User: Which surface does this 90-residue minibinder cover on its target, an N-acetyltransferase domain-containing protein?

Target: MEIEIRKAEREDLPAIIGLFADDLLGGHGDTTEPEAFGVYLSAFEKITASAHQTLFVACIGDEVVGTFQTAVSTSLPGRGSSSLVIEAVQTREDMRGRGIGARMIRHAIAEARERGAAKVRLTSNAVRVDAHRFYERLGFERSHFGFKTQVK

Starting binder: MEELEKKIISLFREGKLEEVFQVAKDWLDEKYDKDAEGSYKLLKELKIGENIPLKLEVGRKKNNRFWFYILDENNVVYMTMHFRLKKRKR

Predicted complex (target, then binder):
């Protein structure tokens, strides 16, 4: 079984949307209803137009089995250092336990090296204990707190 | 793909929805040597005399599921088609 990581193409969108819509624990509010496709296409176009964001898929053959995003930001602290942020990590439910997640995270780390980023960061939903253990096994340190608020 | 888009959009503007569906099916059947089955849904009609730009997007879900979308320049969906590829009968 060979896992290929590549940039997502617009024709992958139904498969990617399906990954998020099938994740009932995620609470994202995603849907595969045809009426919503345009919203996802518009978001994909914004991601693709950005020099700092990339959407990836993990494939086995012609099937999308996982997805993740990277975003690179540069900050003045650290003498102009860059970080690569990993977001939207999802593996197809029936394909879990096959090393797909690890392969995706390793790809993101390799991209960070290629881009000269000093570090790789992510946040994980506090209730997903199995995801926290997974990232720790891959060498991530739980060193910071995440805070969020809704914009009214 | 550009030729498929032109044909589908022309038929859609003429209100020939069943022909739009058949053209998409024929394209899939030829491309994959299969017998696509599916359905379509009209979500929004063009107003009489409306000549807005339209585009066709094609997506794939799993290795045998395809979706076609007719959209305007603001990504409002006008028509969808979805297909499942099946093996041709002998």
């Amino acid at each position: 079984m060979e896992i290929e990581i590549r940039k997502a193409e617009r024709e992958d969108l139904p498969a990617i949307i399906g990954l998020f819509a099938d994740d009932l624990l995620g609470g994202h509010g995603d849907t595969t209803e045809p009426e919503a496709f345009g919203v996802y296409l518009s978001a994909f176009e914004k991601i693709t137009a950005s020099a700092h964001q990339t959407l990836f898929v993990a494939c086995i053959g012609d099937e999308v089995v996982g997805t993740f995003q990277t975003a690179v930001s540069t900050s003045l602290p650290g003498r102009g250092s860059s970080s690569l942020v990993i977001e939207a990590v999802q593996t197809r439910e029936d394909m879990r336990g096959r090393g797909i997640g690890a392969r995706m995270i390793r790809h993101a780390i390799a991209e960070a090296r290629e881009r000269g980023a000093a570090k790789v960061r992510l946040t994980s939903n506090a209730v997903r204990v199995d995801a926290h253990r997974f990232y720790e096994r891959l060498g991530f340190e739980r060193s910071h707190f995440g805070f969020k608020t809704q914009v009214k | 793909m550009e030729e498929l888009e032109k044909k589908i959009i022309s038929l859609f503007r003429e209100g020939k929805l069943e022909e739009v569906f058949q053209v998409a099916k024929d394209w899939l059947d030829e491309k994959y040597d299969k017998d696509a089955e599916g359905s379509y849904k009209l979500l929004k009609e063009l107003k009489i005399g409306e000549n807005i730009p339209l585009k066709l997007e094609v997506g794939r879900k799993k290795n045998n599921r395809f979706w076609f979308y007719i959209l305007d320049e603001n990504n409002v969906v006008y028509m969808t088609m979805h297909f499942r590829l099946k093996k041709r009968k002998r």

Reply: Its strands and loops cover a helical patch around target P34, F37 and L41, with a mostly acidic rim. All structures and outcomes here are computed predictions, not laboratory measurements.

User: Binder L43 rests on target P34 and E35, and binder R60 shares a backbone hydrogen bond with target E11. Is L43->R/R60->P predicted to bind more strongly?

Reply: No, it appears far weaker than the start, our reference, and cannot be placed reliably. Proline lacks an amide hydrogen and may disrupt backbone pairing, though either substitution could be responsible.

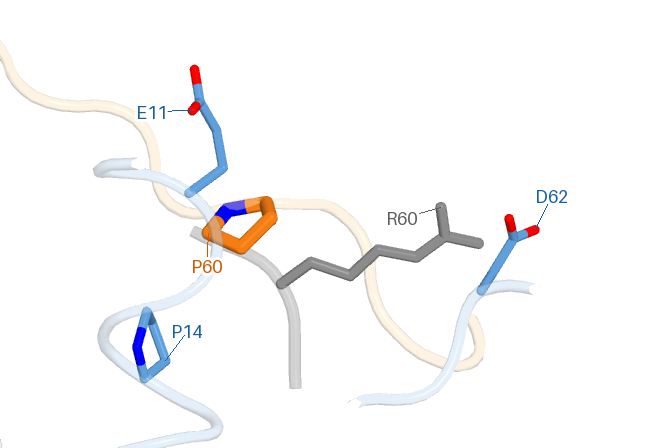
R60->P beside target E11, P14 and D62, with the old side chain gray, the new orange and the target's residues blue. In every panel, a dashed line is a polar contact in that particular model; the text follows the consensus of the predictions, so the two can differ.

User: Binder L71 grazes the patch, while N75 lies against target G38 and L41 and hydrogen-bonds to target S42 and E45. Does L71->I/N75->L hurt binding?

Reply: Yes, predicted binding suffers badly, and no dependable arrangement emerges. Leucine's inability to make those side-chain hydrogen bonds may contribute.

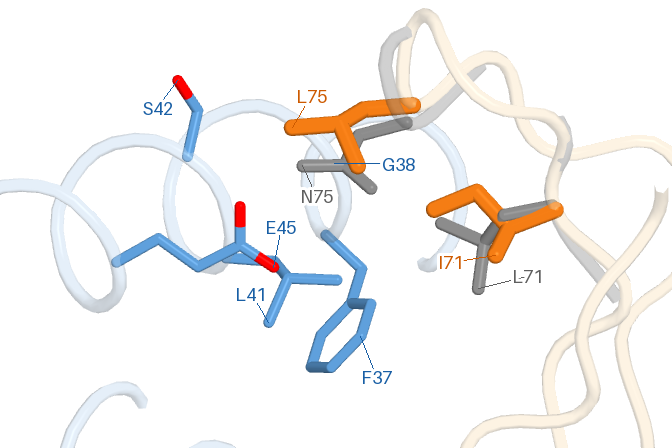
N75->L/L71->I near target G38, L41, S42 and E45.

User: Binder G59 skims target E11 and P14, and binder Y69 meets target F37. Does G59->Y/Y69->V strengthen binding?

Reply: No, modelled binding weakens sharply, leaving the placement uncertain. Tyrosine may crowd glycine's space, and valine may fall short of target F37.

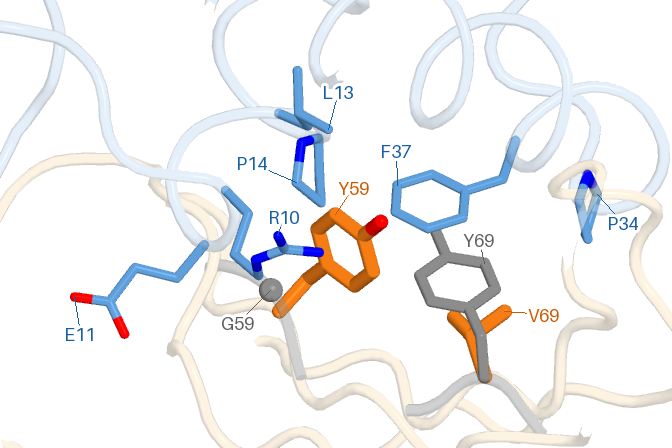
G59->Y/Y69->V overlaid on the reference's pose, near target E11, P14 and F37.

User: Binder L43 covers target P34 and E35, and binder N63 hydrogen-bonds to target E63. Does L43->K/N63->D bind less or more avidly?

Reply: Far less avidly, by prediction, with no clear docking. Aspartate may repel the glutamate, and lysine may suit target P34 less than leucine does.

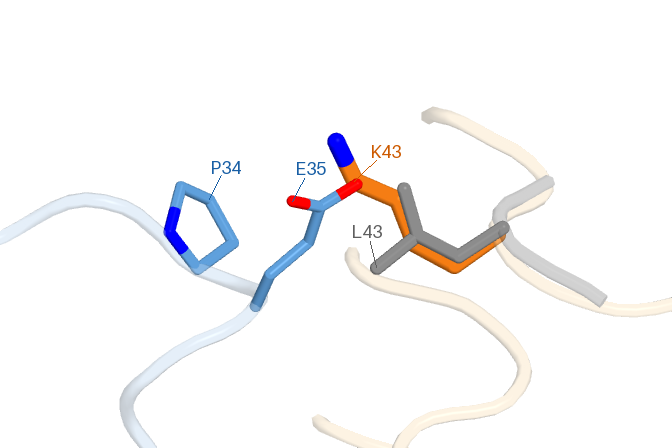
L43->K beside target P34 and E35.

User: Binder Y69 leans on target F37, and binder N74 brushes target S42. Would Y69->M/N74->Y be stronger or weaker?

Reply: Much weaker, as modelled. This candidate's position is unresolved, so contacts cannot explain the loss.

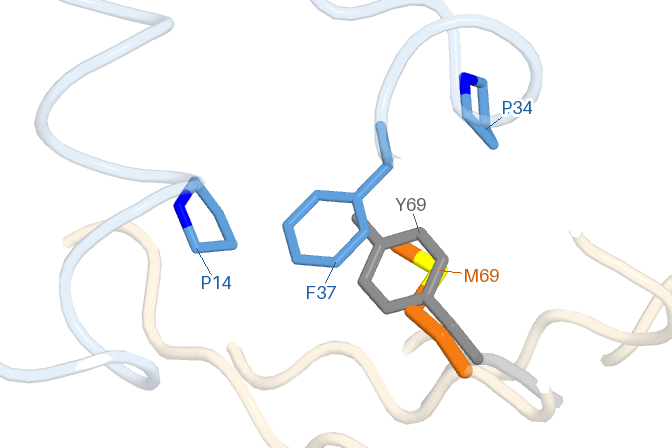
Y69->M near target P14, P34 and F37.

User: Binder K62 hardly reaches target E63 and R92, and binder T80 sits on target P34. Is K62->R/T80->A predicted to bind more strongly?

Reply: Yes, far more strongly, and it becomes the reference. Binder R62 forms a salt bridge with target D94 and lies against target R92 despite their like charges, while binder A80 keeps the proline contact. Elsewhere, binder R60 pairs with target D62, and binder W67 reaches target T32. The added charge pairs or alanine's compact fit may help, but neither substitution is tested alone.

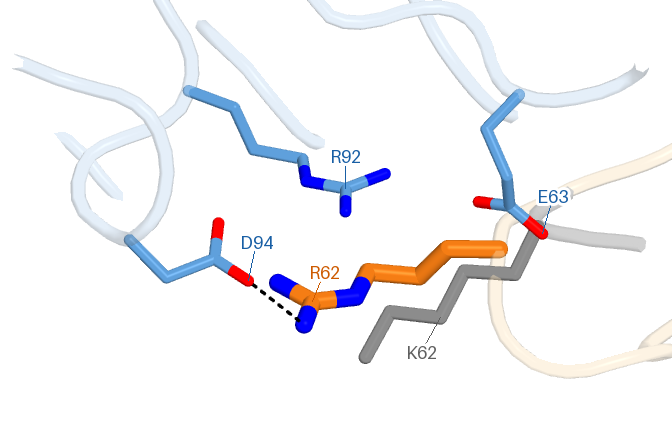
K62->R among target E63, R92 and D94.

User: Binder R60 now holds target E11 and D62, and binder L71 touches target L41. Does R60->I/L71->Y hurt?

Reply: Yes, severely in the prediction, which finds no convincing complex. Isoleucine cannot keep the salt bridge, and tyrosine may be too bulky.

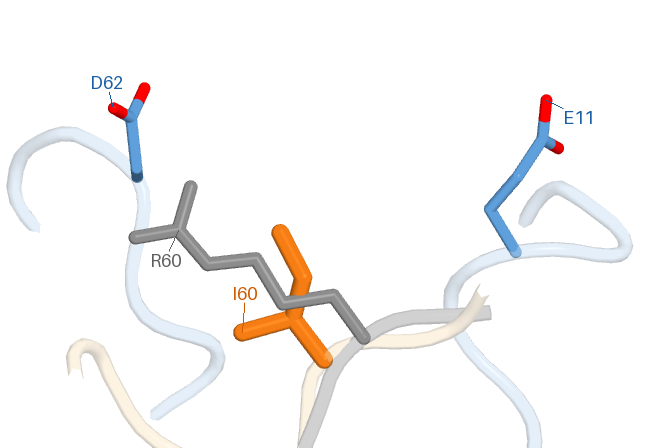
R60->I beside target E11 and D62.

User: Binder K41 pairs with target E35, and binder H82 grazes target T32 and P34. Does K41->R/H82->E bring stronger binding?

Reply: No, computed binding weakens. Binder R41 bridges target E33 and E35, but binder E82 has no stable partner, and binder W67 loses target T32 and F37. Glutamate may be unwelcome near this acidic stretch.

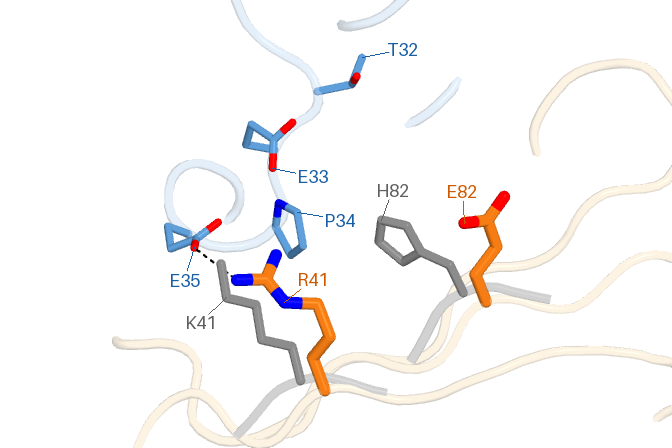
K41->R/H82->E near target T32, E33, P34 and E35.

User: Binder E57 forms a salt bridge with target R10 and touches target L41, while binder W67 covers target P14, T32 and F37. Does E57->W/W67->M bind less or more avidly?

Reply: Far less avidly, the prediction says. Binder W57 spreads over target R10, E11, F37 and L41, and binder M67 keeps only target P14. The extra packing probably cannot replace the salt bridge.

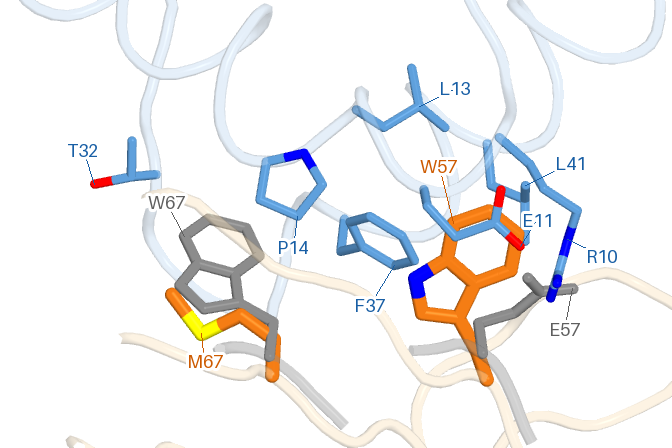
E57->W/W67->M near target R10, P14, F37 and L41.

User: Binder R60 and R62 pair with target D62 and D94, respectively. Would R60->V/R62->Y be stronger or weaker?

Reply: It is expected to be much weaker. Valine keeps the backbone bond to target E11 and tyrosine rests on target R92, but both salt bridges vanish, a likely cause.

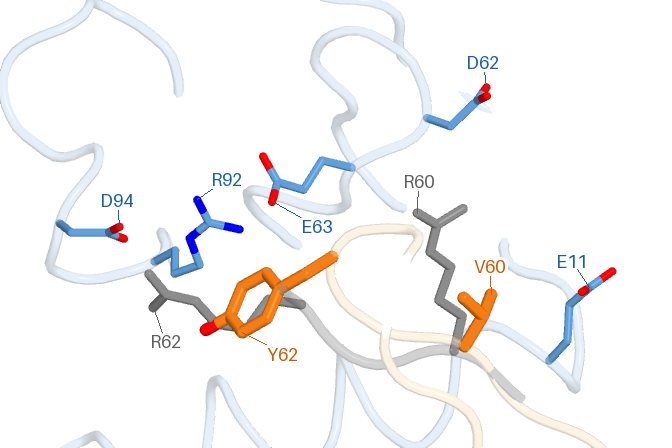
R60->V/R62->Y near target E11, D62, R92 and D94.

User: Binder R62 engages target R92 and D94, and binder A80 meets target P34. Is R62->Y/A80->W predicted to bind more strongly?

Reply: No, far more weakly. Tyrosine contacts target E63 and R92 without the salt bridge. Tryptophan still touches target P34, but its bulk may shift the sheet, since binder W67 loses target T32 and F37.

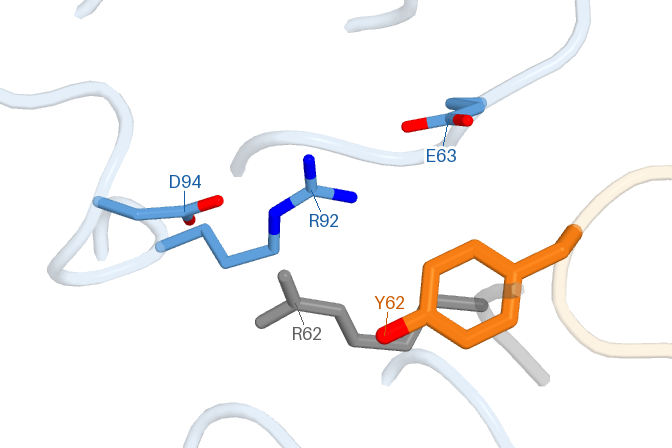
R62->Y among target E63, R92 and D94.

User: Binder R60 holds target E11 and D62, and binder N75 hydrogen-bonds to target S42 and E45. Does R60->I/N75->H hurt?

Reply: Yes, modelled binding falls steeply. Isoleucine retains the backbone bond and histidine bonds to target S42, but the lost links to target D62 and E45 probably matter more.

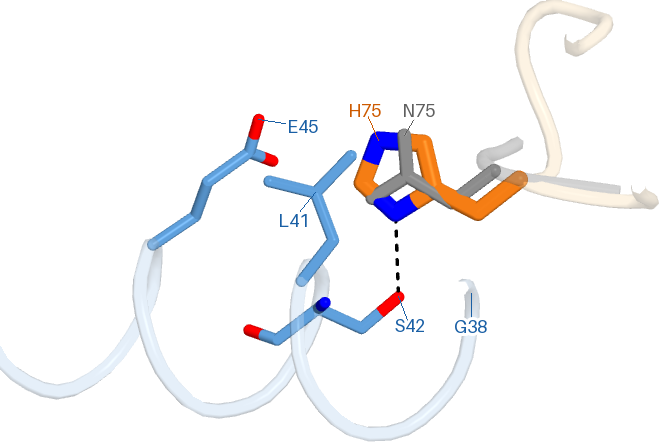
N75->H beside target G38, L41, S42 and E45.

User: Binder N63 now only brushes target E63, and binder W67 spans target P14, T32 and F37. Does N63->S/W67->A strengthen binding?

Reply: Yes, stronger binding is predicted, and this candidate becomes the reference. Binder S63 hydrogen-bonds to target E63, including a backbone bond, while binder A67 scarcely reaches target P14. Binder R60 and R62 settle against target D62 and E63, suggesting that the smaller side chains together let this edge sit closer.

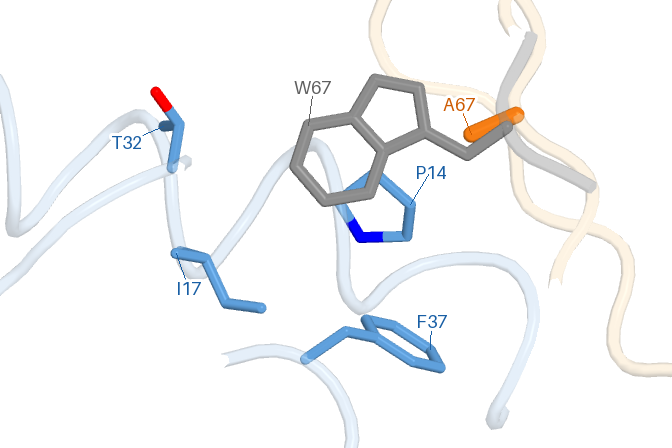
W67->A near target P14, I17, T32 and F37.

User: Binder V58 skims target E11, and binder Y69 covers target P34 and F37. Does V58->E/Y69->M bind less or more avidly?

Reply: Less avidly, as computed. Methionine keeps both contacts, but binder L71 loses target L41, and binder E58 sits near target E11, where repulsion is plausible.

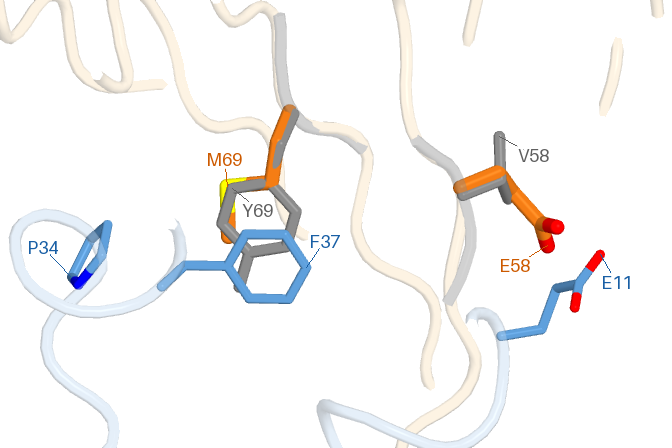
Y69->M/V58->E near target E11, P34 and F37.

User: Binder K41 and E57 form salt bridges with target E35 and R10, respectively. Would K41->H/E57->A be stronger or weaker?

Reply: Far weaker by prediction, with no trustworthy placement. Giving up both charge pairs is the likely reason.

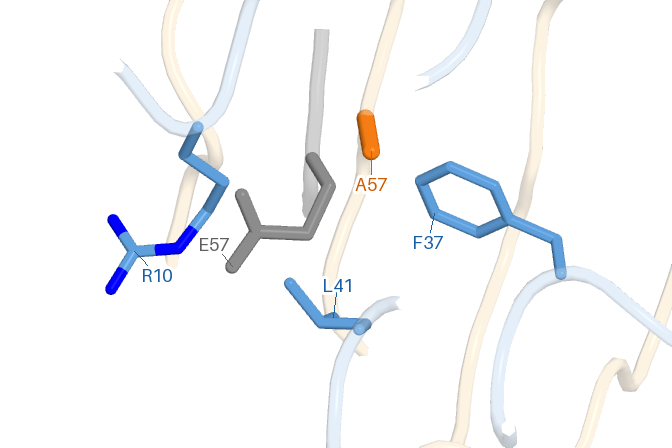
E57->A beside target R10, F37 and L41.

User: Which candidate ranks highest overall?

Reply: The one carrying K62->R/N63->S/W67->A/T80->A, predicted to bind far better than the start, with a confidently modelled interface.

Final binder: MEELEKKIISLFREGKLEEVFQVAKDWLDEKYDKDAEGSYKLLKELKIGENIPLKLEVGRKRSNRFAFYILDENNVVYMAMHFRLKKRKR

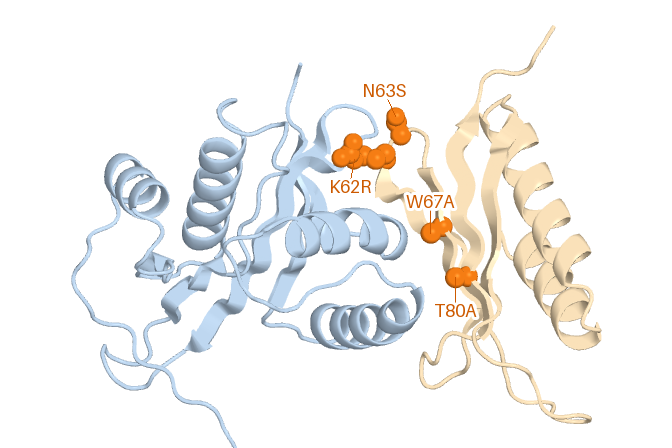
The final complex, with the target pale blue, the binder pale orange and side chains that differ from the start as orange spheres.

User: What does this target want from a binder?

Reply: The predictions favor complementary charges: binder K41, K55 and R60 facing target E35, E45 and D62, and binder E57 facing target R10. They also favor arginine at binder position 62, although its bridge to target D94 is absent from the final model.

Binder L43, Y69, L71 and A80 supply nonpolar packing over target P34, F37 and L41. Small polar side chains at binder positions 63 and 75 add hydrogen bonds, as does the backbone at 60, while 67 needs no large ring.

Because substitutions come in pairs, individual roles remain inferences. Still, the predictions argue against trading salt bridges for hydrophobic bulk, putting acids near the acidic rim, or placing proline in the strand that bonds to target E11.